Student: The target is 3-dehydroquinate dehydratase from Bacillus cereus: MKKVLLVNGPNLNRLGVREVNVYGKGTLATLEADMKQEAETMGVELECFQSNHEGAIIDRIHEAEDIYEGIILNPGAFTHYSYAIRDAIASISIPVIEVHISNIHQRESFRHESVTAAVCAGQIVGFGFYGYKLALFALMEKLREA

The starting antibody Fv, numbered sequentially along each chain, is: VH: QVQLQESGPGLVKPSETLSLTCTVSGFSFTNTWLHWVRQAPGKGLEWLGVINYVGYTYYNTPFTSRLTISVDTSKNQFSLKLSSVTAADTAVYYCARSVARPFRHWGQGTLVTVSS VL: EIVLTQSPDFQSVTPKEKVTITCRASQSVSSYLHWYQQKPDQSPKLLIKHADELLSGIPSRFSGSGSGTDFTLTINSLEAEDAATYYCQQTRKRPRTFGQGTKLEIK

Backbone model:
Amino acid sequence: MKKVLLVNGPNLNRLGVREVNVYGKGTLATLEADMKQEAETMGVELECFQSNHEGAIIDRIHEAEDIYEGIILNPGAFTHYSYAIRDAIASISIPVIEVHISNIHQRESFRHESVTAAVCAGQIVGFGFYGYKLALFALMEKLREA
Amino acid sequence: QVQLQESGPGLVKPSETLSLTCTVSGFSFTNTWLHWVRQAPGKGLEWLGVINYVGYTYYNTPFTSRLTISVDTSKNQFSLKLSSVTAADTAVYYCARSVARPFRHWGQGTLVTVSS
Amino acid sequence: EIVLTQSPDFQSVTPKEKVTITCRASQSVSSYLHWYQQKPDQSPKLLIKHADELLSGIPSRFSGSGSGTDFTLTINSLEAEDAATYYCQQTRKRPRTFGQGTKLEIK
């Protein structure tokens, strides 16, 4: 059975409370439950991890290389400035798909650049929680091609 | 479609540096890992090392002091240099591509003979 | 480093017979074990990935099984074109390693 890691970065533990007009009313718990159910229908074991700490995310990305087939990553604000997470992604041999709930290009100008996207297999933005399901489908197709 | 092609001198003198190039096409370097594998005549496959498009490089332990792998994305090429060669380095050298784990695409191989 | 040991080293086989090649890893590789076919003067060709996933275009007479340390490649009804050397490869850890190879010849 293929294993996939879902990583949510800083402040994503506050989904359903913060900026509901941007992120909607769904919570991290409901996102994780929905994603585990979707993975199960595809015969995939999905594990979930959320942290507000850059180093914890880096360590988990390093560990993932020996455990999982790939990573779905929403780096939160680290998207725009964490070269440390960028380097972690670039150093591992499994694919990473970057996802964002909002269309970051329709927001503040500092959100328009991703320092992590260039080392990911792809980026999906602006589809709400559904973007995570799209990322899972995209990841599984990339693994089938490999 | 994905293609990989090894090139370089077929004959190298002992103690000199073996230098090979793999020219690639049909894929984006993004998320690609490019491996060198060799096979001595009549022997099995030996993994030498790997590089990705940003330059992260991993070498097999016996080769860490002699092997350099590099990439030039502007030329769609990656290269192998193996210094201080001996007759034991005589082999067919393959380049290979992986996106995840298996080596899905291989070059045709190029024979390098180390001889005076 | 993870050592892969194949068995047998060599086998002479009658067409239409079932052939079984084994690969044993010195430590668990989970399902990160792949099988390659190499014909004389050719590069290796990937047949099966992740222990049991047959690549598109490979004849269905080929199958793989196993997990952890013990893996098997099976050819259910050998064809003359299957005469080749077969290698297993693990990709759980670096360095990537190959088995020593199994050469199949047709009687």

Tutor: All structures and mutation effects here are inferred from computer predictions, not measured.

Student: What does the first trial, light K49F in the framework, do?

Tutor: It is predicted to weaken binding, so the starting design remains the parent sequence. The lysine hydrogen bonds to the backbone of target L143, R144 and A146 and rests against A146. Phenylalanine finds no lasting contact, although heavy R97 gains a salt bridge with target E145. The target's C-terminal end probably suits a flexible, positive hydrogen bond donor better than a nonpolar ring.

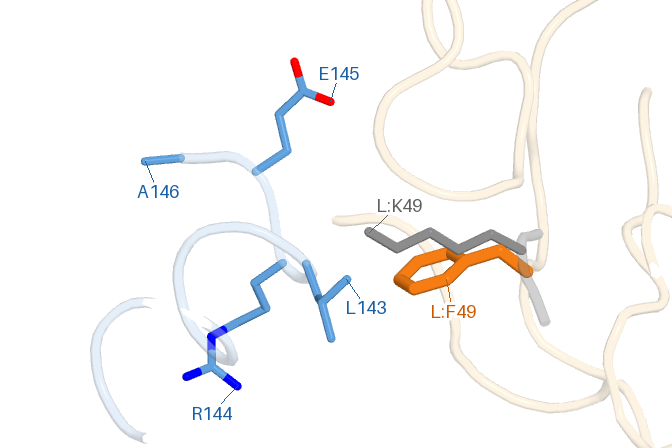
Light K49F beside target L143, R144, E145 and A146, with the old side chain gray, the new one orange and the target's residues blue. Only one of the repeated predictions is pictured each time, with dashes for its possible hydrogen bonds; some don't hold up in repeat predictions, and the text doesn't count them.

Student: How about heavy A100F, in CDR-H3?

Tutor: The modelled interaction gets stronger, and this becomes the parent sequence. Alanine only grazes target S93, P95, L143 and A146, whereas phenylalanine lies against target I94, P95, K142, L143 and A146. In this background, the ring seems to help by covering a largely nonpolar patch between a target loop and the C-terminal end.

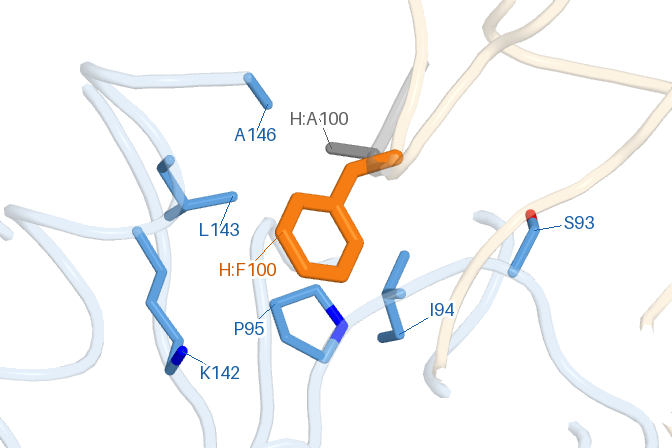
Heavy A100F with target S93, I94, P95, K142, L143 and A146.

Student: What happens with heavy N31L in CDR-H1 plus light R94N in CDR-L3?

Tutor: The pair is predicted to be neutral and is not kept. Heavy N31 skims target V119, C120 and A121, and leucine settles against A121. Light R94 gives up its salt bridge with target E65, and asparagine supplies nothing steady in its place. Gains and losses may cancel, or neither mutation may matter much.

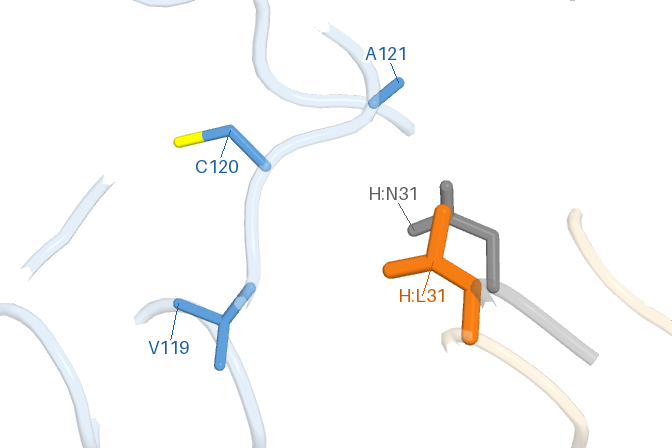
Heavy N31L near target V119, C120 and A121.

Student: And heavy V54G, in CDR-H2?

Tutor: That is a far poorer predicted binder, so the parent sequence stands. Valine only brushes target A90, yet the glycine variant cannot be placed reliably on the target. So slight a contact does not explain the drop. Glycine may loosen the loop, whose other residues also meet the target.

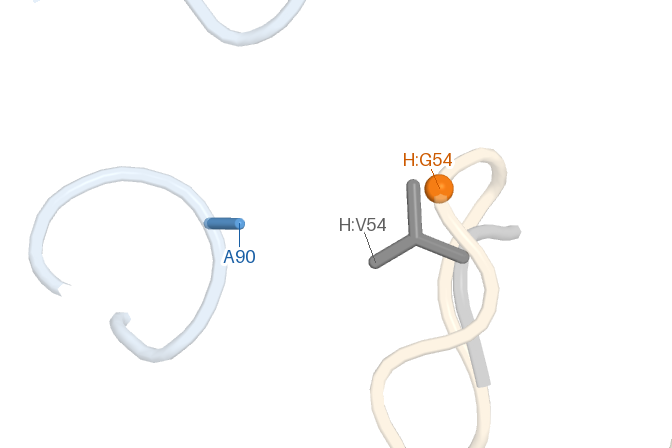
Heavy V54G next to target A90.

Student: What about heavy W33Y in CDR-H1 with heavy Y56K in CDR-H2?

Tutor: Together they are predicted to weaken binding greatly, and both are dropped. In the parent sequence, heavy W33 covers target S91, I92 and S93, while heavy Y56 lies against target A90 and S91 and hydrogen bonds to the D87 backbone. The variant has no trustworthy bound arrangement. Changing two aromatic supports of one target segment may be too much, but neither mutation can be blamed alone.

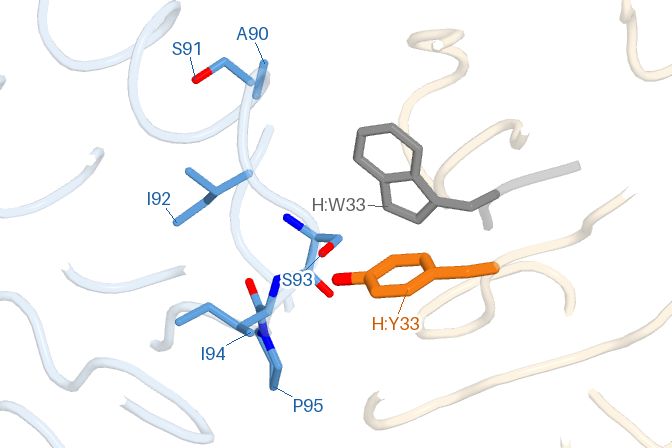
Heavy W33Y alongside target residues A90 through P95.

Student: Suppose heavy Y53K, in CDR-H2, is combined with heavy F100A.

Tutor: The modelled interaction gets much weaker, leaving the parent sequence in place. Heavy Y53 has only glancing contact with target A118 and V119, while heavy F100 covers the patch around target I94 and P95. The new complex is too uncertain to read contacts from. Undoing the earlier gain may contribute, but its share cannot be separated from the lysine's.

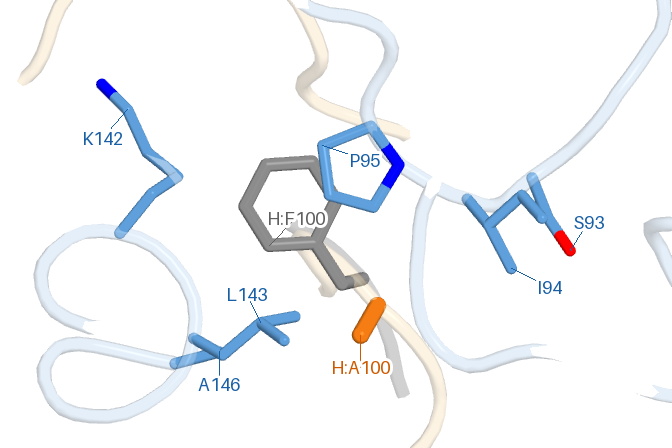
Heavy F100A with target S93, I94, P95, K142, L143 and A146.

Student: How do heavy W33Q and heavy F100V fare together?

Tutor: Predicted binding is about the same, and neither is carried forward. Glutamine covers less than tryptophan but sits against target S93 and hydrogen bonds to its backbone. Valine retains the contacts with target I94, P95, L143 and A146, missing only K142. Heavy Y53 gains backbone hydrogen bonds as heavy Y56 and Y58 lose theirs. Apparently smaller side chains can stand in for both rings if they still engage these surfaces.

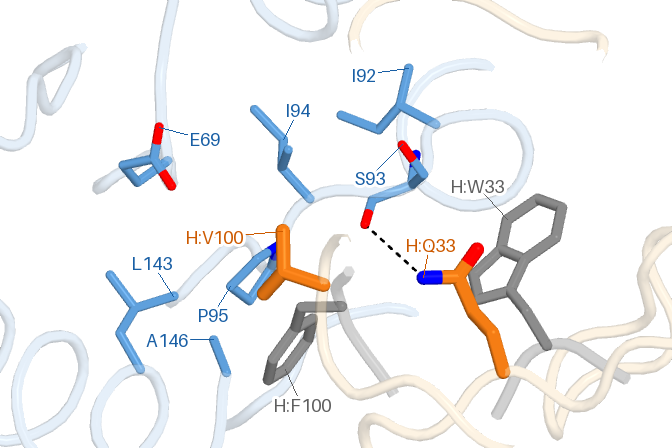
Heavy F100V and heavy W33Q with target residues including S93, I94, P95, L143 and A146.

Student: What comes of heavy T30V in CDR-H1 and light E53Q in CDR-L2?

Tutor: They are predicted to be neutral, so the parent sequence is unchanged. Heavy position 30 stays at the fringe, near target C120. Light E53 loses its salt bridge with target K2, which the uncharged glutamine scarcely reaches. Either that bridge matters little, or new packing elsewhere, such as light R92 against target D66, compensates.

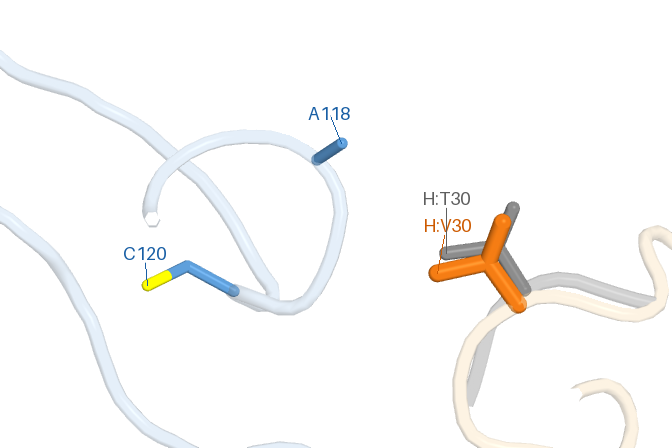
Heavy T30V near target A118 and C120.

Student: And heavy N31Y by itself?

Tutor: The modelled interaction holds level, and the mutation is not kept. Where asparagine only skims target V119, C120 and A121, tyrosine presses against them and hydrogen bonds to the C120 backbone. However, heavy F100 loses its packing with target K142 and L143, which may offset the local gain.

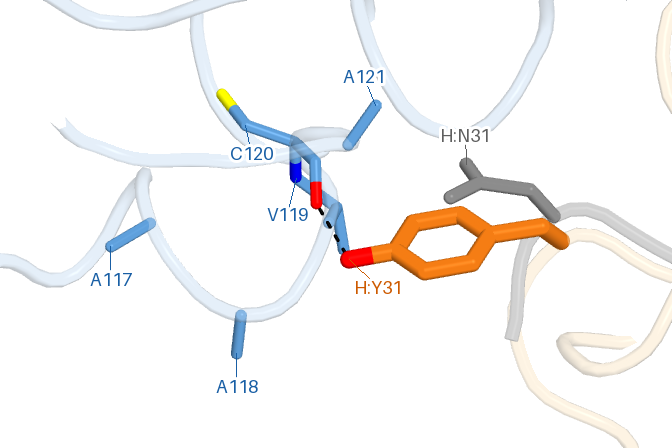
Heavy N31Y beside target residues A117 through A121.

Student: What does light Y32F, in CDR-L1, do?

Tutor: It is predicted to be beneficial and joins the parent sequence. Tyrosine touches target E69 and hydrogen bonds to it. Phenylalanine, lacking the hydroxyl, lies along target I67, Y68 and E69, while light S31 takes up a hydrogen bond to E69. Light K49 and R92 also gain packing, though heavy F100 loses target L143. The ring plausibly seats better while its neighbor satisfies the carboxylate.

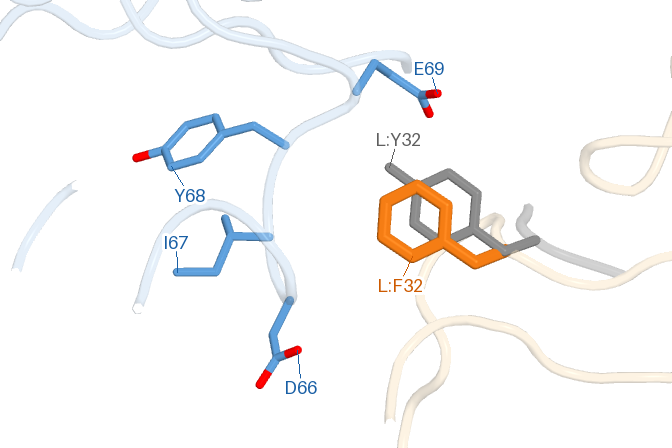
Light Y32F with target D66, I67, Y68 and E69.

Student: How about heavy T32N in CDR-H1 with heavy R101K in CDR-H3?

Tutor: This is a better predicted binder, and both mutations enter the parent sequence. Arginine hydrogen bonds to the backbone of target E65 and Y68. Lysine keeps the E65 bond and the positive charge, and also leans on target I94. Heavy position 32 has no lasting contact before or after, but heavy N31 gains a hydrogen bond to the target V119 backbone and heavy V54 closes on target A90. An indirect effect on loop shape is possible, so the credit belongs to the pair.

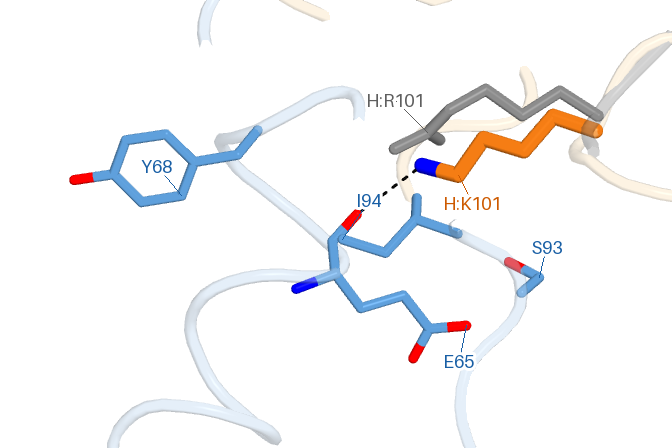
Heavy R101K with target E65, Y68, S93 and I94.

Student: What if heavy F100A is now made alone?

Tutor: It is predicted to be neutral, and the parent sequence keeps phenylalanine. The ring contacts target I94, P95 and A146, while alanine holds only P95. Some other contacts go too, but heavy N31, Y53 and Y58 gain hydrogen bonds to the target backbone, which may compensate. The ring's earlier advantage seems to depend on the surrounding sequence.

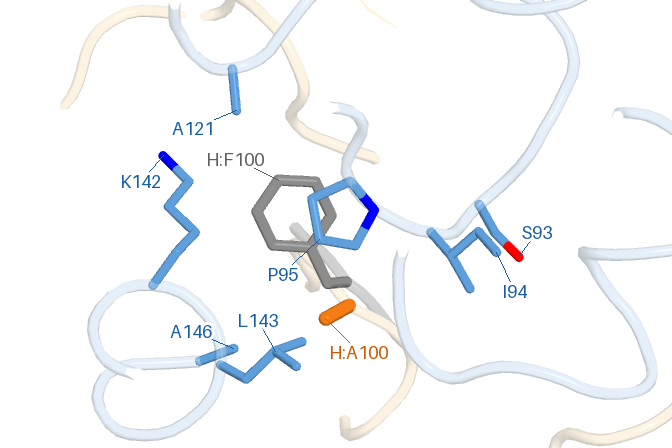
Heavy F100A with target residues including I94, P95, A121 and A146.

Student: What about heavy T30I together with heavy W33N?

Tutor: They are predicted to be strongly deleterious and are discarded. Isoleucine, like threonine, hardly reaches target A118. Asparagine trades tryptophan's coverage of target S91, I92 and S93 for a faint touch on S93, and heavy V54 and K101 lose their packing as well. Heavy position 33 is the likelier cause, though it is not isolated. Asparagine may be too short to bond as glutamine does.

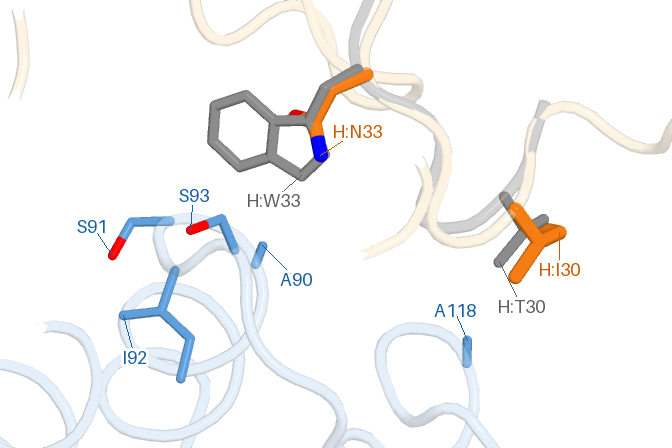
Heavy W33N and heavy T30I with target A90, S91, I92, S93 and A118.

Student: And heavy N31Q?

Tutor: Predicted binding is essentially unchanged, so asparagine stays. Both amides hydrogen bond to the backbone of target V119, which suggests the extra length is simply tolerated. Elsewhere, light K93 swaps packing against target D66 for a salt bridge with it.

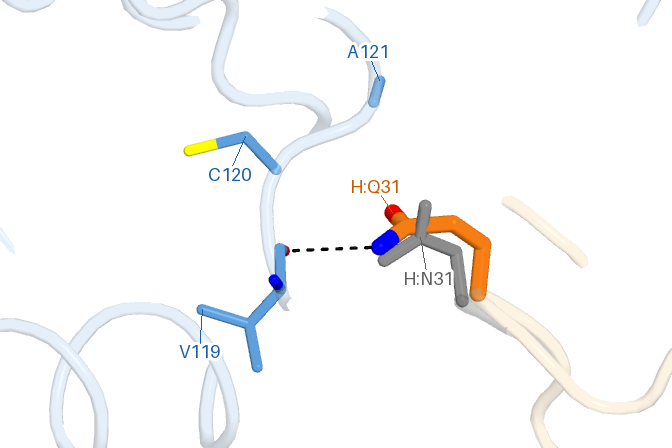
Heavy N31Q near target V119, C120 and A121.

Student: Which design is best overall?

Tutor: The one carrying heavy T32N, A100F and R101K with light Y32F. It is a far better predicted binder than the start, with a confidently modelled interface: VH: QVQLQESGPGLVKPSETLSLTCTVSGFSFTNNWLHWVRQAPGKGLEWLGVINYVGYTYYNTPFTSRLTISVDTSKNQFSLKLSSVTAADTAVYYCARSVFKPFRHWGQGTLVTVSS VL: EIVLTQSPDFQSVTPKEKVTITCRASQSVSSFLHWYQQKPDQSPKLLIKHADELLSGIPSRFSGSGSGTDFTLTINSLEAEDAATYYCQQTRKRPRTFGQGTKLEIK

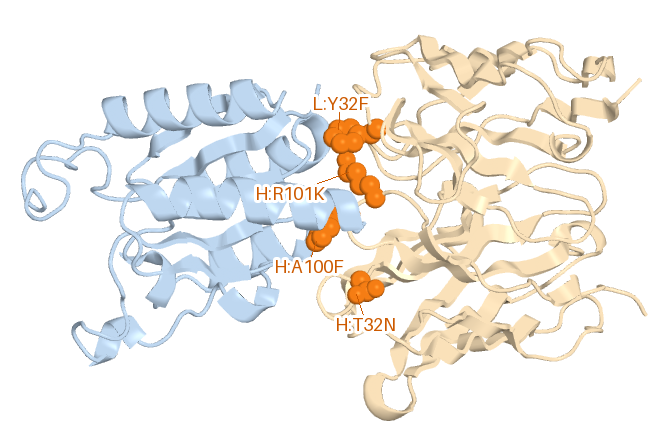
The whole final complex, with the target pale blue, the binder pale orange and the side chains that differ from the start as orange spheres.

Student: So what does this target want from a binder?

Tutor: The predictions favor packing across target A90 to P95, surrounded by hydrogen bonds to exposed backbone. Heavy W33, V54, Y56 and F100 supply that packing. Heavy position 33 appears to need enough reach to engage target S93. Heavy position 100 suits a nonpolar residue, with size mattering only in some backgrounds.

Along the acidic stretch from target E65 to E69, they favor phenylalanine at light position 32 and lysine at heavy position 101, the latter tested only with heavy N32. At the target's C-terminal end, they favor a hydrogen bond donor such as light K49. Heavy position 31 tolerates varied side chains, and the salt bridges of light E53 and R94 can each go in a paired mutation without predicted cost.

They argue against phenylalanine at light position 49, glycine at heavy position 54, and the heavy chain pairs W33Y with Y56K, Y53K with F100A, and T30I with W33N.